Design review of a nanobody against an acyl-CoA thioesterase

The target was an acyl-CoA thioesterase from the Bacteroidota/Chlorobiota group, possibly a single domain of the full protein. The binder was a nanobody of 121 residues.

Target sequence: MGVVYNGNYLSYFEIGRNELMRHLGLAYTEVEKSGLILPVIDAYVKYIKPAYYDDVLEINARLDETLSAKIQFIYTISCNNVIIAEGYTNHVFANAETMKPVRPPKMYVELLQKHLGKL

Starting nanobody: EVQLVESGGGLVQAGGSLRLSCAASGRTISDYNLGWFRQAPGKERTFVARIDSGDGTTYYADSVKGRFTISRDNAKNTVYLQMNSLKPEDTAIYYCAAMLDGGFTQILLYWGQGTQVTVSS

Structure prediction before any mutation:
């Protein structure tokens, strides 16, 4: 049984992030319709245990709720209830045409406020 | 954003049959690999069956091959598990799951709440 290549773990993070963004109403397609993109500016992966081919992995992604120009997603990956990897990705909103960073849009700020537990 | 709700569990005598259903809402499930897992009391959750998106290839745990059949109906946004020739060892909570391919792994994204199946001697 083969061992999963370390680079795939960033793809696993992306899967979890995409599903979280969709749940929050911020799917990448909606962000792009606003003329924005959300590029990754850096990433961190801690490899705790290997994953093997045919494993079933659970990805937990959450948004760091700190209001900031930098957007951080935090991840854990587990297999059979054992954490095998963890990490984060950092992003900024950028104008899709100019590629220049912009402040988080109002729709993102409102979603953060909604999910901070202050209803 | 996908919600999975299982139904069809219950009490059945050994040798009997049950059909489990798992209805999805929120998004169409046609792009997901769908599966069933089960958890017996005091044990870990274990794989039962999976049906892949696209070509619909099926996979089964050895303990259920020939007795259980997984199927999907994308138009109804539903996955099924037909369980025949049930044994007391099949007693468990059965969970529906939706997954995406991770290349060489399955990335589990959604679980249902589970439905109890109890097989009496």
């Amino acid at each position: 049984m083969g061992v999963v290549y370390n680079g795939n773990y960033l793809s696993y993070f992306e899967i979890g992030r995409n599903e979280l963004m969709r749940h929050l109403g911020l799917a990448y397609t909606e962000v792009e319709k606003s003329g924005l993109i959300l590029p990754v500016i850096d990433a961190y992966v801690k490899y705790i245990k290997p994953a093997y081919y045919d494993d079933v992995l659970e990805i937990n992604a959450r948004l760091d709720e700190t209001l900031s120009a930098k957007i951080q997603f935090i991840y854990t990956i587990s297999c059979n209830n054992v954490i095998i990897a963890e990490g984060y990705t950092n992003h900024v909103f950028a104008n899709a045409e100019t590629m220049k960073p912009v402040r988080p849009p109002k729709m993102y700020v409102e979603l953060l406020q909604k999910h901070l537990g202050k209803l | 954003e996908v919600q999975l709700v299982e139904s069809g569990g219950g009490l059945v005598q050994a040798g009997g049959s049950l059909r489990l259903s798992c209805a999805a809402s929120g998004r169409t499930i046609s792009d997901y690999n769908l599966g069933w897992f089960r958890q017996a009391p005091g044990k870990e959750r274990t794989f039962v069956a999976r049906i892949d998106s696209g070509d619909g290839t099926t996979y089964y745990a050895d303990s259920v091959k020939g007795r259980f059949t997984i199927s999907r109906d994308n138009a109804k946004n539903t996955v099924y598990l037909q369980m025949n020739s049930l044994k007391p060892e099949d007693t468990a909570i059965y969970y529906c799951a939706a997954m995406l391919d991770g290349g060489f792994t399955q990335i589990l994204l959604y679980w249902g709440q589970g439905t109890q199946v109890t097989v009496s001697s």

The site combined a helical face (target Y12, I15, E19, R22 and H23), a strand (V56 to I59) and loop residues (V4, Y52 to D55 and N80). Numbering runs sequentially along each chain and follows no antibody scheme. All structures and changes in binding were computed, and none was checked by measurement. Each variant was made from, and compared with, the best design so far, called the reference.

The first variant was L108F, in the binder's CDR3 loop. The leucine lay against target V56 and E58, and its backbone hydrogen-bonded to that of L57. With L108F in place, predicted binding fell sharply. No reliable pose emerged, so the cause could not be seen, though a bulky ring may fit poorly so close to the strand.

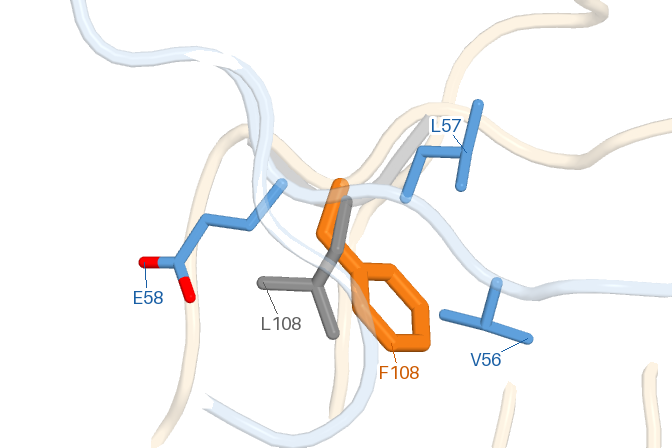
L108F near target V56, L57 and E58, with the old side chain in gray, the new one in orange and target residues in blue. Throughout, dashed lines are the polar contacts of just the one model drawn; the text counts only contacts that most of the models share.

F104H changed a CDR3 residue that rested on target Y53 and made a backbone hydrogen bond with D54. The modelled interface was better than that of the reference, and the change was carried forward. Histidine kept both contacts, so they did not explain the gain. A smaller, more polar ring may suit this loop of tyrosines and aspartates.

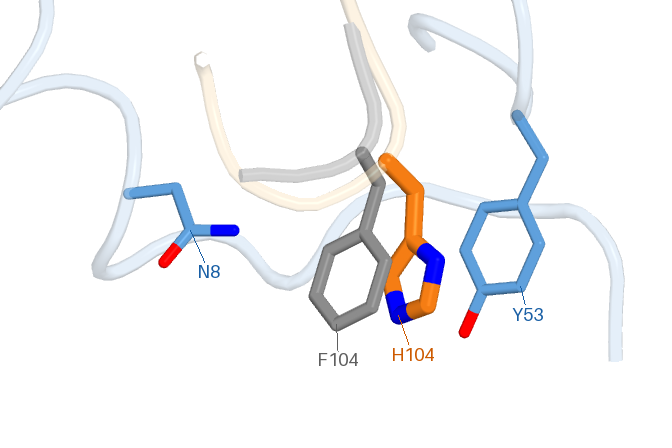
F104H beside target N8 and Y53.

L109R replaced a CDR3 leucine that packed against target E19. Set against the reference, this variant was a weaker predicted binder. Arginine kept the packing and added a salt bridge to E19, but binder L108 lost contact with target V56. The charge pair apparently did not make up for losing a compact hydrophobic side chain.

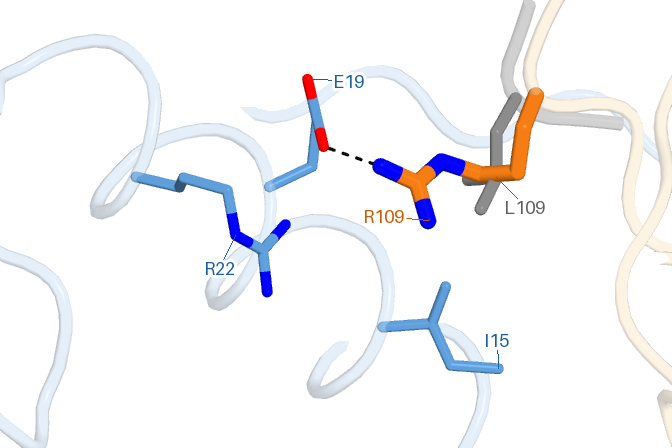
L109R with target I15, E19 and R22.

T105Y altered a CDR3 threonine that hydrogen-bonded to target Y12 and touched D55 and L57. In this variant, the binder's predicted hold on the target was much weaker. The complex could not be modelled with confidence. Tyrosine may simply have been too large for the space the threonine occupied.

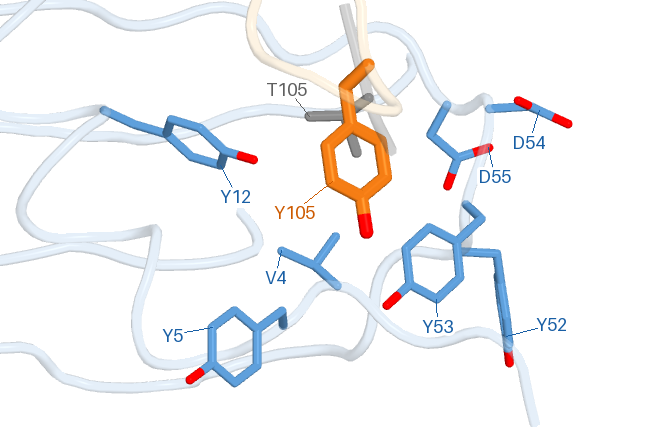
T105Y among target V4, Y5, Y12 and Y52 to D55.

L100K changed a CDR3 leucine that only grazed target I15. It seemed to help predicted binding and was kept alongside F104H. Lysine packed against I15, while binder L109 gained contact with I15 and binder Y110 with E19. Closer packing along the helix probably outweighed the new positive charge near target R22.

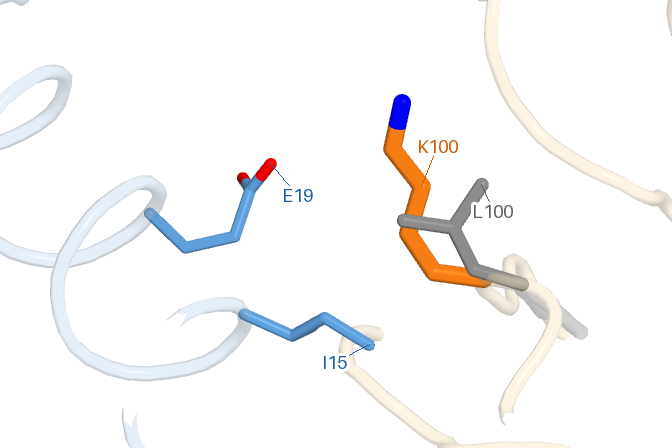
L100K beside target I15 and E19.

H104W returned to the ring that lay on target Y53 and bonded through its backbone to D54. With tryptophan there, computed binding fell. Both contacts survived and again offered no explanation, although the result agreed with a preference for a small ring at this position.

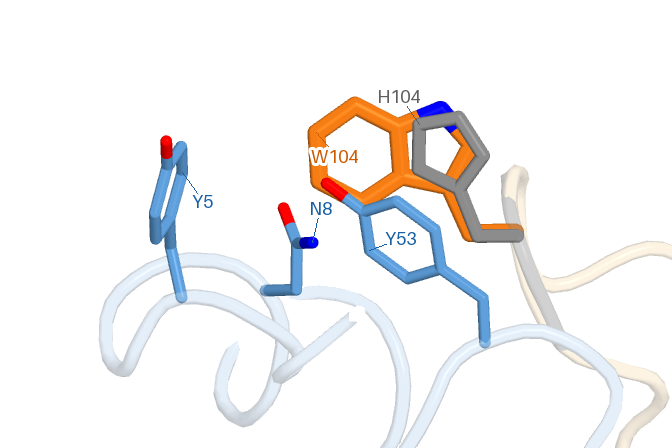
H104W with target Y5, N8 and Y53.

L109G removed the CDR3 side chain that now packed on both target I15 and E19. The predicted interface was worse than that of the reference. Glycine made no lasting contact, binder E1 lost target H23, and binder Y32 lost its hydrogen bond and packing with E19. The leucine may help seat the binder along the helix.

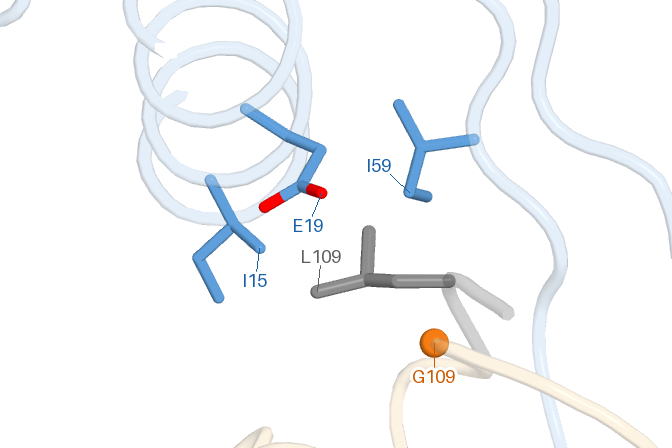
L109G near target I15, E19 and I59.

T105F put phenylalanine in place of the threonine that bonded to target Y12 and packed on D55 and L57. The variant was predicted to bind more weakly than the reference. The ring touched Y12, A51, D55 and L57, but the hydrogen bond to Y12 was gone. So were the backbone bonds from binder H104 to target D54 and from binder Q106 to target D55. The added bulk probably pushed the two backbones out of alignment.

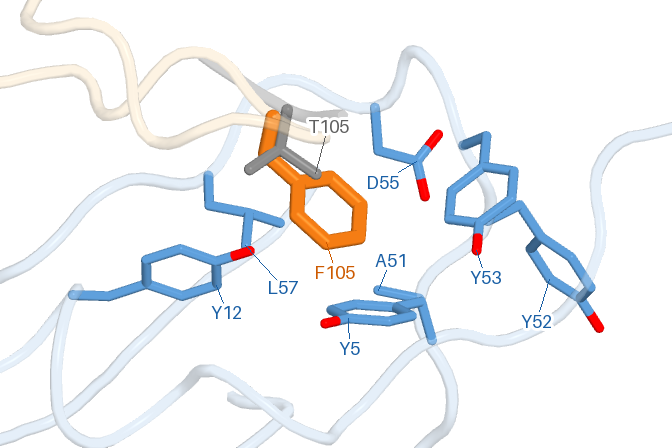
T105F among target residues including Y12, A51, D55 and L57.

Y32V moved to CDR1, where the tyrosine hydrogen-bonded to target E19 and packed against it. The modelled hold on the target was essentially unchanged, and the reference stood. Valine made no stable contact. Binder E1 lost target H23 and binder L109 lost I15, while binder K100 no longer sat close to the like charge of target R22. That relief may have offset the losses, or those contacts may have contributed little.

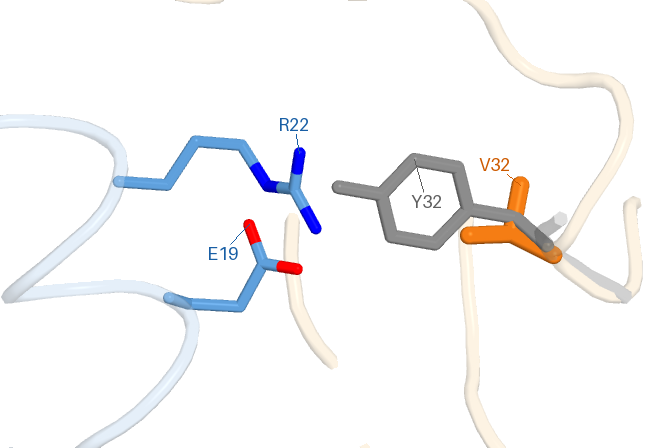
Y32V beside target E19 and R22.

Y32W put a larger ring in place of the same tyrosine against target E19. It appeared neutral for predicted binding and was not kept. Tryptophan retained the packing without the hydrogen bond, and binder K100 again stood clear of target R22. Together, the two changes suggested that the tyrosine's bond to E19 was dispensable.

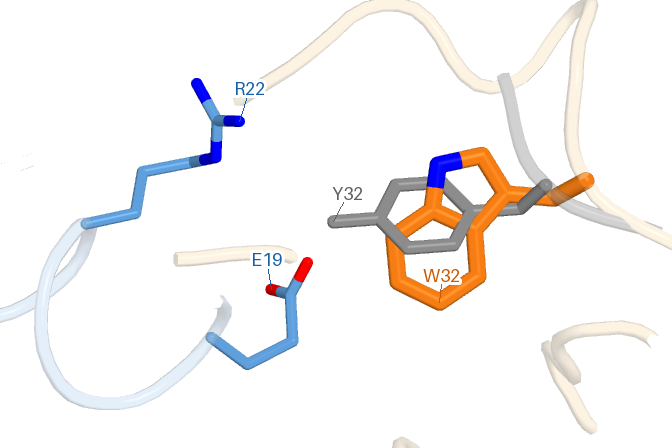
Y32W beside target E19 and R22.

G102A added a methyl group to a CDR3 glycine that only brushed target Y12 in the reference. With alanine in place, predicted binding fell. The alanine packed on Y12 and binder Q106 gained contact with target V56, so the contacts did not account for the loss. The loop may need a backbone shape that glycine adopts more easily.

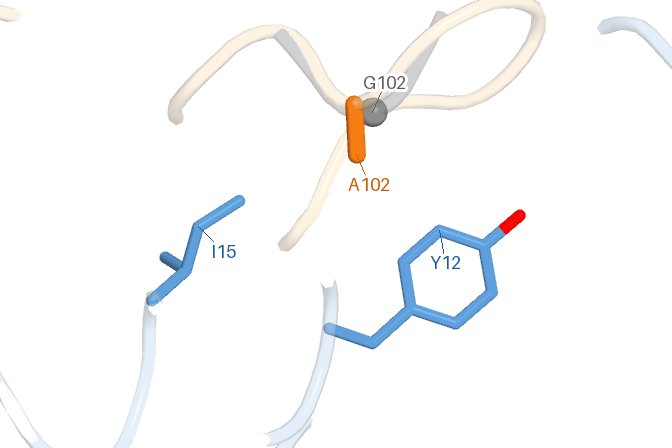
G102A near target Y12 and I15.

T105G stripped away the CDR3 side chain that bonded to target Y12 and lay against D55 and L57. The computed interface was worse than that of the reference. Glycine made only glancing contact with D54 and D55, and binder Q106 lost its backbone bond to D55. New contacts from binder H104 to target V4 and Y12, and from binder E44 to target N80, did not compensate. Since both rings and glycine fared worse, threonine probably offered a useful combination of modest size and a hydroxyl.

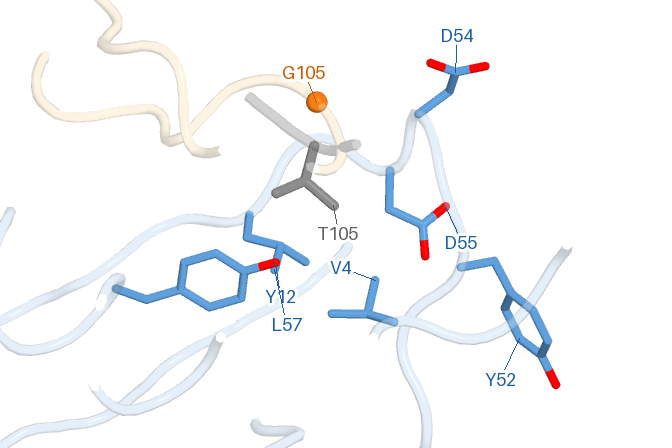
T105G among target V4, Y12, Y52, D54, D55 and L57.

K100R exchanged one positive residue for another where the CDR3 lysine packed on target I15, close to R22. The variant was a roughly equivalent binder in the prediction, and lysine stayed. Arginine kept the I15 contact and added a salt bridge to E19, while remaining near R22. Packing on I15, which both residues supplied, seemed to matter more than the extra charge pair.

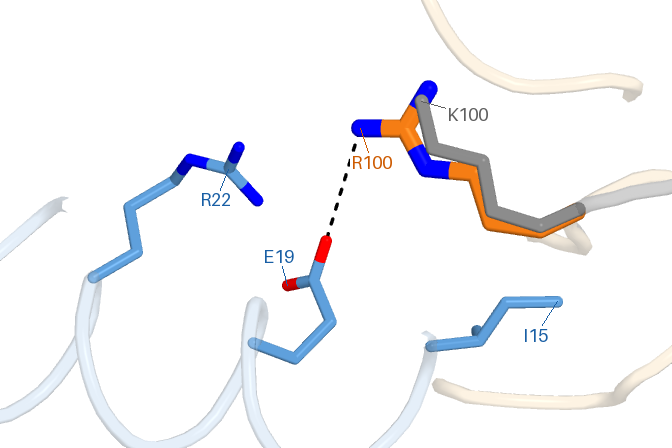
K100R with target I15, E19 and R22.

L109N placed a polar residue of similar size where the leucine covered target I15 and E19. The binder's predicted hold was weaker. Asparagine touched E19 but not I15, and binder L108 lost target V56. Although binder K100 was no longer close to target R22, the loss of hydrophobic packing probably counted for more.

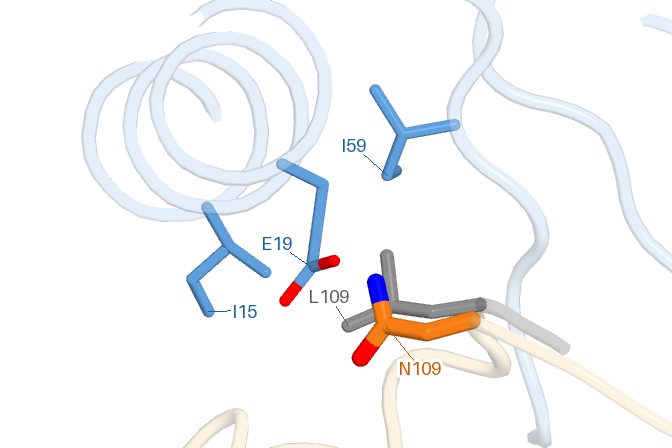
L109N near target I15, E19 and I59.

L108F was then tried with H104 and K100 present. The leucine still packed on target V56 and E58 and bonded to the L57 backbone. The change seemed to hurt predicted binding badly. This time a pose was obtained, with phenylalanine touching V56, L57 and E58 and the backbone bond intact. Those contacts did not reveal the penalty, but crowding against the strand would fit both results.

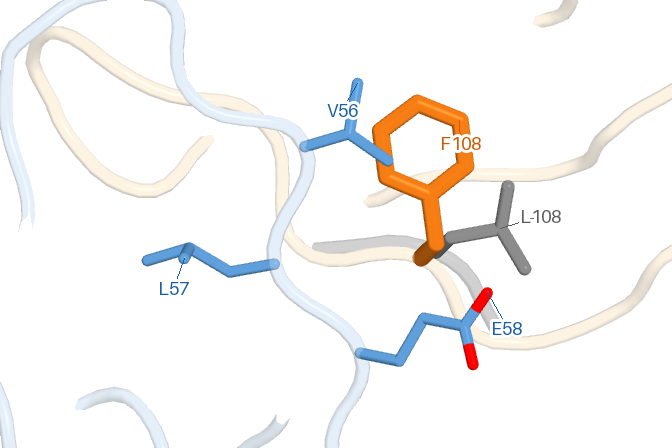
L108F against target V56, L57 and E58.

L108A shortened that same leucine lying over target V56 and E58. With alanine in place, predicted binding rose, and the change joined the reference. Alanine gave up the side-chain packing but kept the backbone bond to L57. Binder W111 gained packing on target E58, and binder K100 was no longer near target R22. A small side chain probably let CDR3 settle more comfortably against the strand.

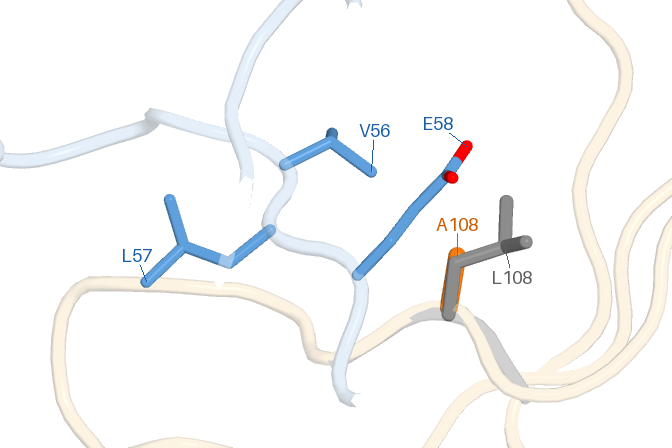
L108A against target V56, L57 and E58.

L109E introduced an acid where the CDR3 leucine packed on target I15 and E19. The modelled interface was worse than that of the reference. Glutamate lost I15 and lay against the like charge of E19, while binder E1 lost target H23 and binder Y32 lost E19. Repulsion may have contributed, but the common thread at this position was that none of the replacements packed on I15.

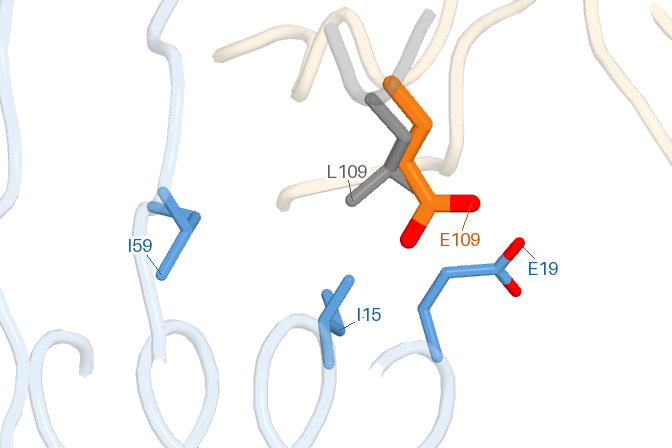
L109E near target I15, E19 and I59.

The best design overall carried L100K, F104H and L108A. It was predicted to bind far better than the starting nanobody, and its interface was modelled with confidence.

Final nanobody: EVQLVESGGGLVQAGGSLRLSCAASGRTISDYNLGWFRQAPGKERTFVARIDSGDGTTYYADSVKGRFTISRDNAKNTVYLQMNSLKPEDTAIYYCAAMKDGGHTQIALYWGQGTQVTVSS

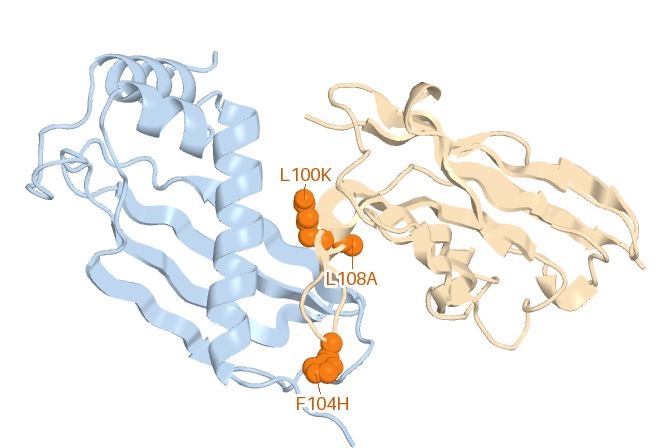
The whole final complex, with the target in pale blue, the binder in pale orange and the side chains that differ from the start as orange spheres.

The predictions favored a binder whose CDR3 ran along the target's loop and strand, with backbone bonds from H104 to target D54, from Q106 to D55 and L57, and from A108 to L57. That pairing did best with a small side chain at 108, threonine at 105 bonding to target Y12, histidine at 104 against target Y53, and glycine at 102. Binder I107 packed among target Y12, I15, L57 and I59, and binder F37, R45 and W111 met target V56 and E58, but these positions were never varied.

On the helix, the predictions favored covering target I15 with leucine at 109 and a long side chain, lysine or arginine, at 100. Target E19 already had polar partners in binder R27 and Y110. Further salt bridges to it brought no predicted gain, and position 32 tolerated both valine and tryptophan. The changes to avoid were aromatic rings at 105 and 108, tryptophan at 104, alanine at 102, glycine at 105 or 109, and polar or charged residues at 109.